Mutational analysis of a minibinder against a phage tail assembly chaperone

The target is the phage tail assembly chaperone protein (E, or 41 or 14) from Comamonadaceae.

Target sequence: MTTEKTTATAAQTDQAATGRPTVPVPLQTPIVRNGQTINTLHLMRPRTGDLRGVLLLELAHMKVDAVAMVLPRIACPTIIKAEVEALDPADLMACAVEVAAFLAPKALLESLNA

Starting binder sequence: SVEELLKRLEEMIAELERRAKEEGLDPEIKRKLRRHRYLVRELKKIQDAVEKGEASVADFANLLAILVYGLKEGEISLEFAREVLDDFVASN

Predicted structure:
Amino acid sequence: MTTEKTTATAAQTDQAATGRPTVPVPLQTPIVRNGQTINTLHLMRPRTGDLRGVLLLELAHMKVDAVAMVLPRIACPTIIKAEVEALDPADLMACAVEVAAFLAPKALLESLNA
Amino acid sequence: SVEELLKRLEEMIAELERRAKEEGLDPEIKRKLRRHRYLVRELKKIQDAVEKGEASVADFANLLAILVYGLKEGEISLEFAREVLDDFVASN
């Protein structure tokens, strides 16, 4: 019985309302905006429209510019490119790896993690 | 390169086998051997396709999966992963 449960429930409600599965990326340096503190980015699997204008090869190479174009389109809660560019380098790397994982065959990744 | 990644994996397997012989086969060593042997098998398929000039988009995708796994396990660096991908693309 803590206020943390109420805060976590509100964030989870936003994700539940979308209905899309996400991969959590805990942030070492939270994003603070408009009285909100974002401690975890939840990344949705990109759809074709989320990849518009992005060179897939650069995204697969985890190039910062490519990741910065995609993250605003798939992150929950929504973030803007300027916030992506201000991320702690370790947090940006964690996001880049998860984005690259979405491009890889799901079956092979699951076999390796079993 | 794919060849360098394969060499690293085979060296890791050889070290795990040596430890199993000297220290006994504990569950962690057994699990790592299973996973690394699986990676070698998949990577050899990719290498074979490259050598035959038959590398496909599926081979690139599988290579990416192997590299993502290595990054998450802390077994390779981002720069090495990028180098392997760069070499694969240049070879196609």

All structures and effects on binding are computed rather than measured, and may be mistaken.

The first candidate, L78E, is predicted to bind worse than the starting design, which remains the incumbent (the best design so far). L78, in binder helix 4, rests against target M62 and M93. With glutamate there is no reliably modelled complex, probably because burying a charge between methionines is costly.

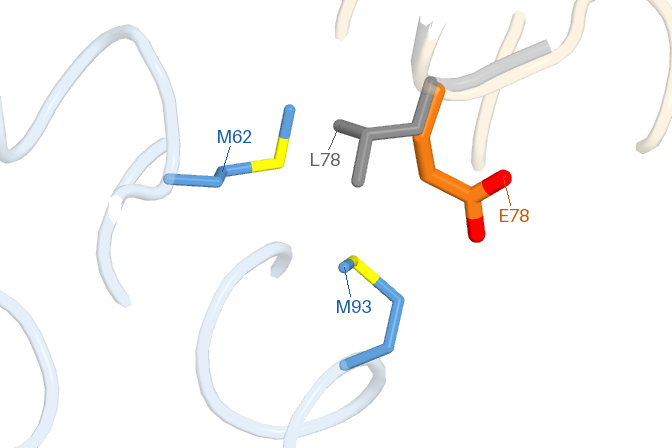
L78E beside target M62 and M93, with the old side chain gray, the new one orange and target residues blue. Dashes in these pictures mark polar contacts in a single prediction; some don't hold up in repeat predictions, and the text doesn't count them.

A61Q, in binder helix 3, is predicted to boost binding and joins the incumbent. Both side chains touch target P105, while binder L64 loses contact with target A60. Later models show Q61 hydrogen bonding to the backbone of target L103, so its longer, polar reach may explain the gain.

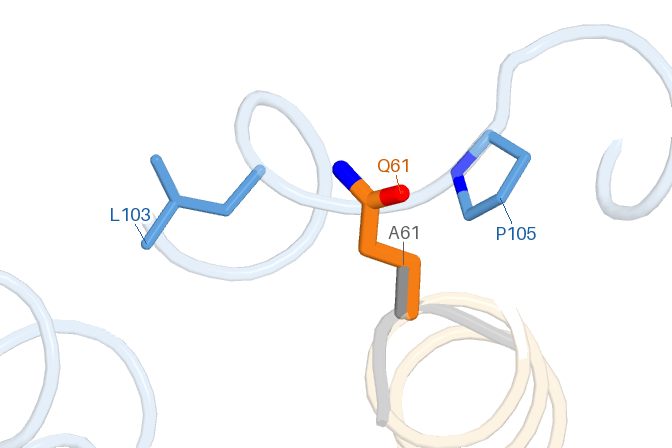
A61Q near target L103 and P105.

Y69T, also in helix 3, is predicted to be beneficial and is carried forward. Threonine keeps the contact with target L112; binder L64 regains target A60, and binder V68 loses target L109. The smaller side chain may let the helix settle differently.

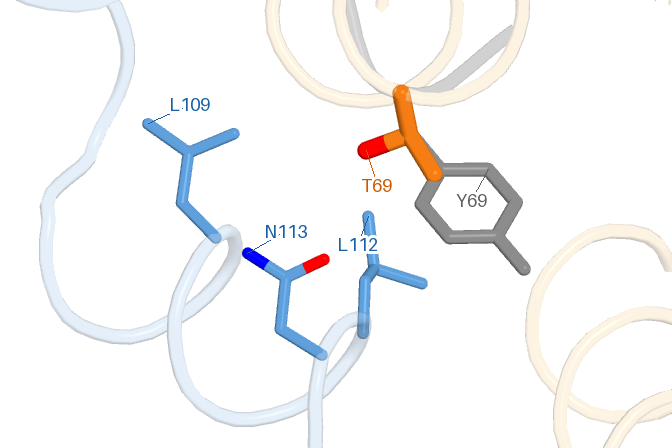
Y69T with target L109, L112 and N113.

L71R is predicted to diminish binding greatly and is dropped. The helix 3 leucine lies against target M62 and V97, whereas the arginine candidate cannot be placed with confidence. This nonpolar patch probably accommodates a long, charged side chain poorly.

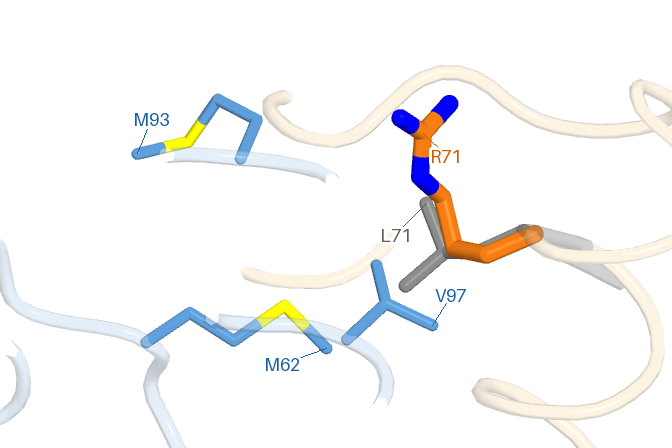
L71R beside target M62, M93 and V97.

The candidate combining Y38T, K72T and R82H is much less likely to bind, by the model, and is discarded. In binder helix 2, T38 keeps target L112 but loses target L108 and S111. Binder T72 gives up the salt bridge to target E98 and only grazes target V97. Binder H82 retains a hydrogen bond to the target backbone at H61 but not at M62. Any of these losses could outweigh a new contact between binder E42 and target L108.

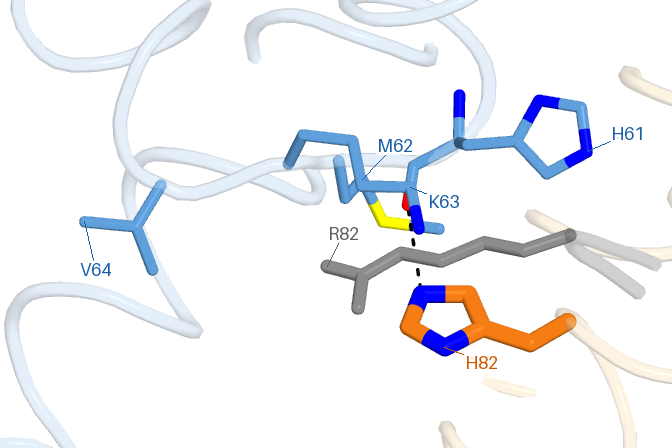
R82H with target H61, M62, K63 and V64.

Together, Y38F, I66M and R82H are predicted to be deleterious, so the incumbent stands. Binder F38, lacking the hydroxyl, loses target S111, and position 66 still only brushes target L112. Binder H82 again misses the backbone of target M62, suggesting that arginine's reach matters, although the mutation is not tested alone.

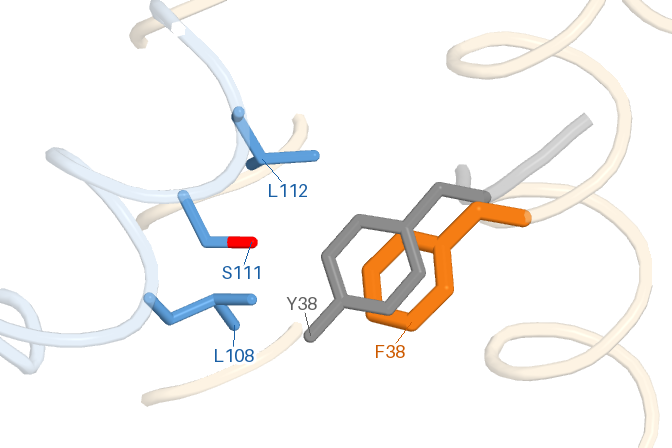
Y38F against target L108, S111 and L112.

With L39K, E42W and N62L, the design is predicted to bind worse, and none is kept. Binder positions 39 and 62 still meet target L112 and L108, respectively, and binder R35 gains target N113. The tryptophan finds no stable partner on the target and may only add exposed nonpolar surface, but the contacts single out no cause.

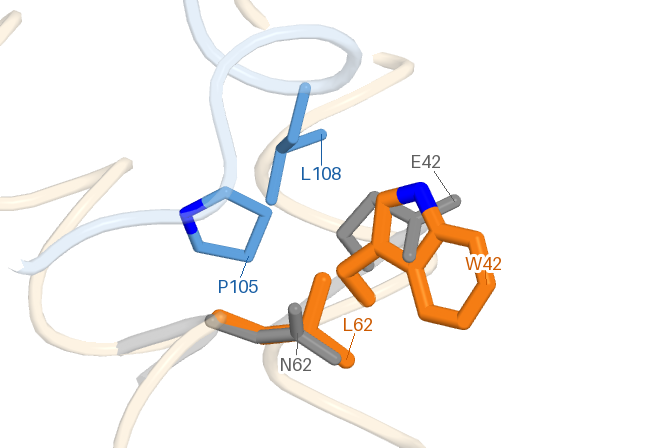
N62L and E42W near target P105 and L108.

L39E, in helix 2, is predicted to improve binding and enters the incumbent. Glutamate lies against target L112 as leucine does, so the contacts do not explain the gain.

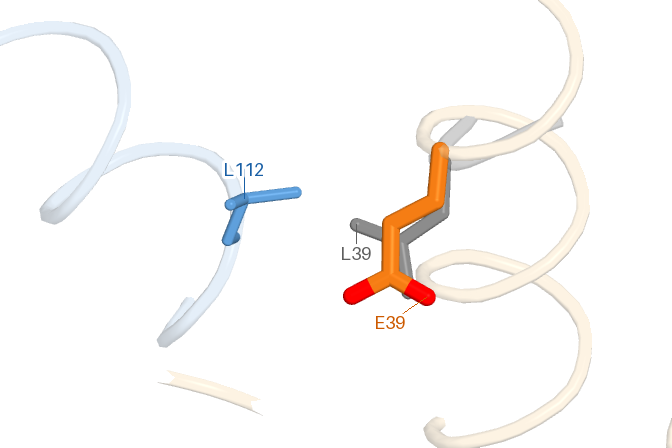
L39E beside target L112.

L64V, in helix 3, is predicted to be deleterious and is set aside. Leucine touches target L103 and A104, while valine reaches only A104 and may underfill the site. Binder R34 also loses its hydrogen bond to the backbone of target A114.

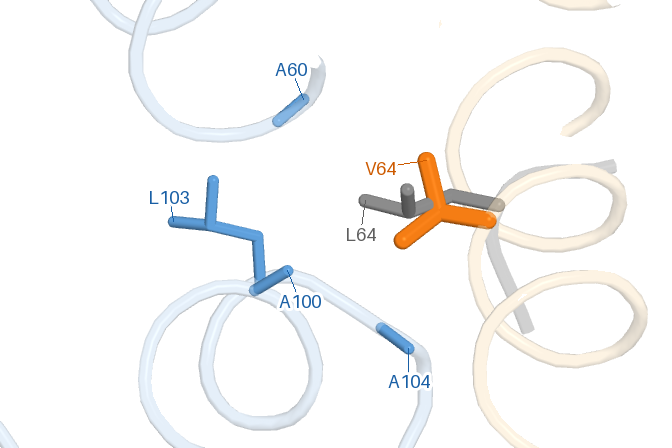
L64V among target A60, A100, L103 and A104.

E39M is predicted to be neutral, and the incumbent keeps E39. Contact with target L112 persists, though binder Q61 loses its hydrogen bond to target L103. Since methionine does about as well as glutamate, negative charge seems unnecessary here.

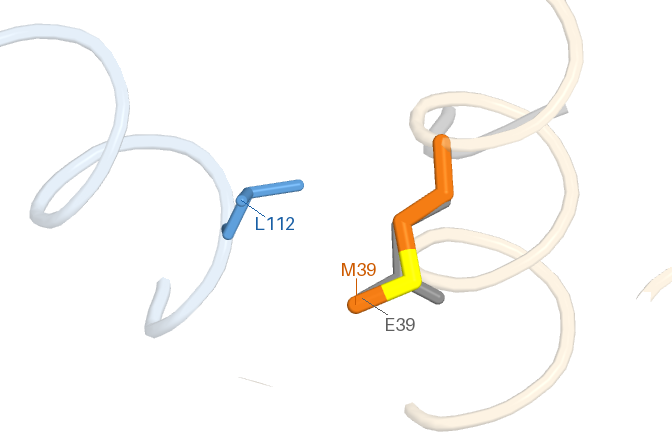
E39M beside target L112.

Combining M12K, L25G and E39M leaves predicted binding about the same, and the incumbent is retained. Binder positions 12, in helix 1, and 25, in a loop, make no lasting target contact before or after. Binder M39 still meets target L112, while binder T69 loses it at no apparent net cost.

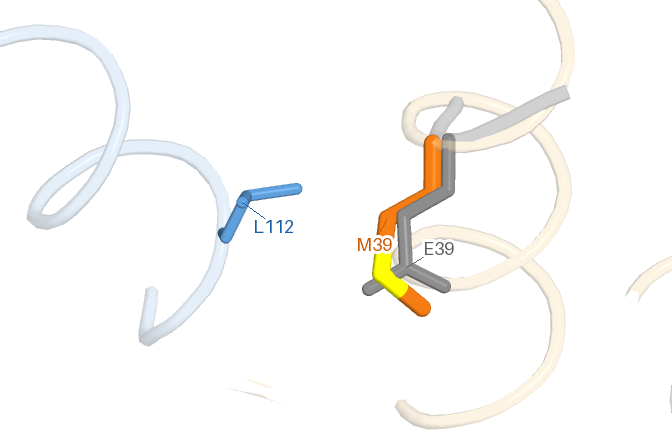
E39M in the combined candidate, with target L112.

L71F makes the design far less likely to bind, by the model, and is rejected. The ring keeps target V97 but trades target M62 for M93, and binder R34 loses its bond to target A114. Together with the arginine result, this suggests that the site needs leucine's size and shape, and that nonpolar character alone is insufficient.

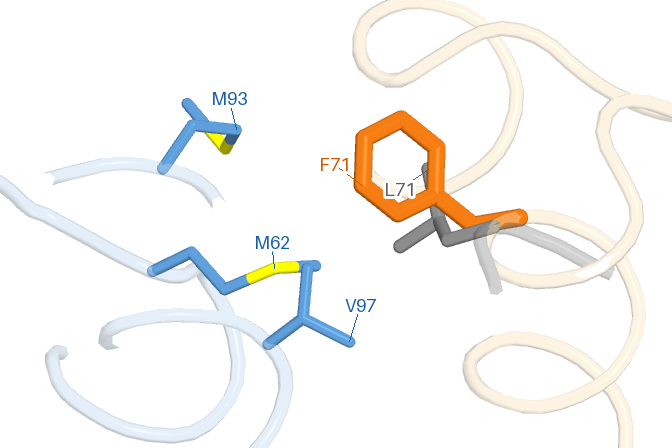
L71F with target M62, M93 and V97.

R35D, V68T and K72L are jointly predicted to be strongly deleterious and are not adopted. In the incumbent, R35 touches target L112, V68 sits on target A100 and A101, and K72 pairs with target E98. The candidate has no dependable placement. Removing the salt bridge and putting a hydroxyl against the alanines are plausible causes, but cannot be separated from the charge reversal at position 35.

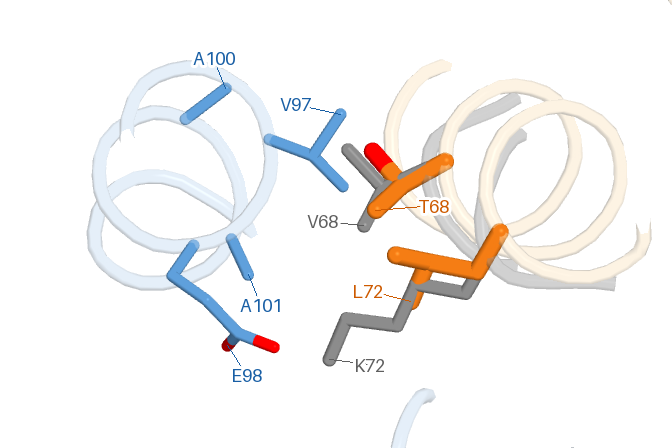
V68T and K72L laid onto the earlier design's pose, with target V97, E98, A100 and A101.

L64I has little predicted effect, so leucine stays. Like valine, isoleucine keeps target A104 and loses target L103; binder V89 also loses target L57. The L103 contact alone therefore does not account for the valine result, and side-chain volume may matter more.

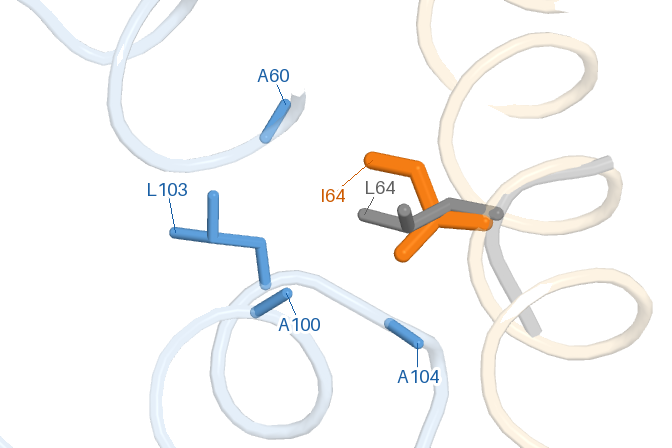
L64I among target A60, A100, L103 and A104.

A65Q is predicted to bind far worse and is discarded. The helix 3 alanine fits against target L108 and L109, and glutamine yields no confidently modelled complex. There is probably too little room for a larger, polar group.

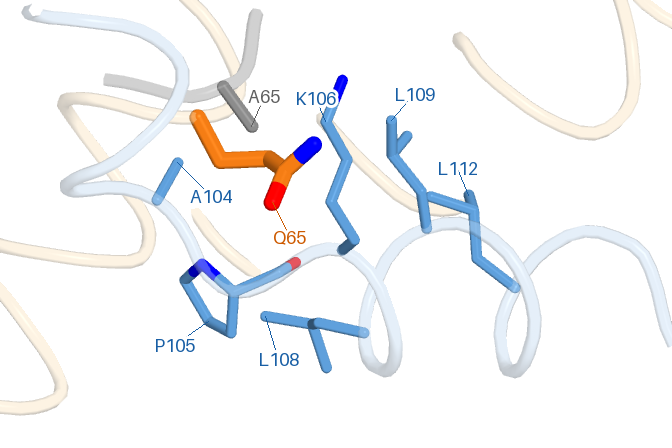
A65Q near target A104, P105, L108 and L109.

The combination of R31E, R35V and L78I is predicted to be neutral, leaving the incumbent in place. Binder V35 preserves the contact with target L112, as binder I78 does with target M62 and M93. Binder E31 gains a hydrogen bond to target N113 and binder L64 reaches target A100, perhaps offsetting the lost bond from binder R34 to target A114.

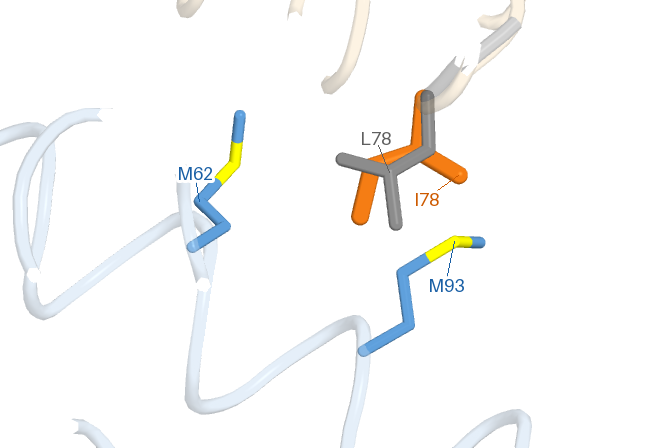
L78I in the combined candidate, with target M62 and M93.

The candidate with Y38I, K72R and V89E is predicted to bind better and becomes the incumbent. Binder I38 touches only target L112, and binder R72 keeps the salt bridge to target E98 without touching target V97. In helix 4, E89 retains target L57 and adds a hydrogen bond to target H61, while binder R34 loses its bond to target A114. The new hydrogen bond may help, but no mutation can be credited individually.

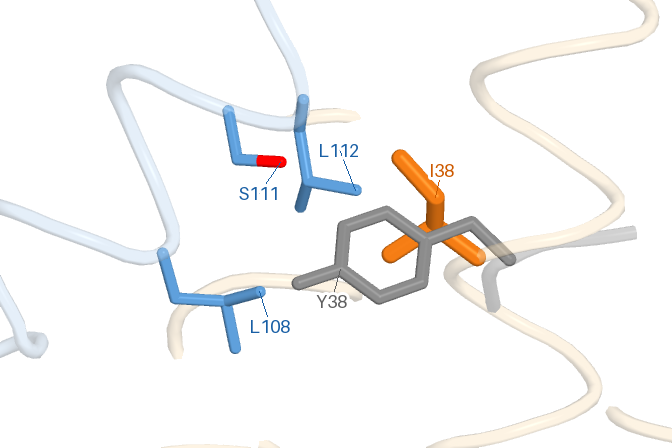
Y38I with target L108, S111 and L112.

L78I alone is predicted to make little difference and is not carried forward. Either isomer lies against target M62 and M93, suggesting that this site tolerates altered branching in a nonpolar side chain.

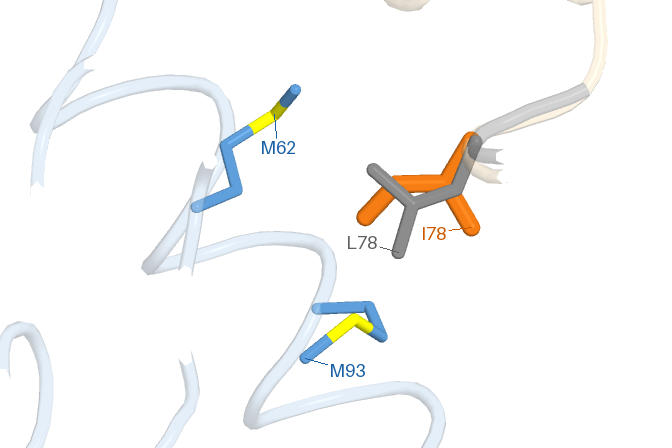
L78I beside target M62 and M93.

The best design overall carries Y38I, L39E, A61Q, Y69T, K72R and V89E. It is predicted to bind far better than the starting design, with a confidently modelled interface.

Final binder sequence: SVEELLKRLEEMIAELERRAKEEGLDPEIKRKLRRHRIEVRELKKIQDAVEKGEASVADFQNLLAILVTGLREGEISLEFAREVLDDFEASN

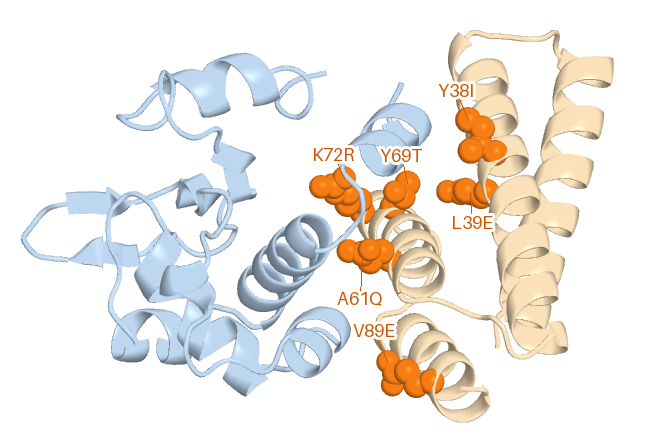
The final complex, with the target pale blue, the binder pale orange and side chains that differ from the start as orange spheres.

The predictions favor a closely fitted nonpolar core on binder helix 3: leucine or isoleucine at 64 near target A104, a small alanine at 65 against target L108 and L109, and leucine at 71 against target M62 and V97. Binder F60 and V68 extend this surface, though neither is varied alone, and leucine or isoleucine at 78 covers target M62 and M93. Around the core, single mutations favor glutamine at 61, threonine over tyrosine at 69, and glutamate or methionine at 39.

The favored polar contacts, supported only by combined mutations, come from lysine or arginine at binder 72 facing target E98, arginine at 82 reaching the backbone of target H61 and M62, and glutamate at 89 joining binder D86 at target H61. The predictions argue against arginine or phenylalanine at binder 71, glutamate at 78, enlarging 65 to glutamine and shrinking 64 to valine.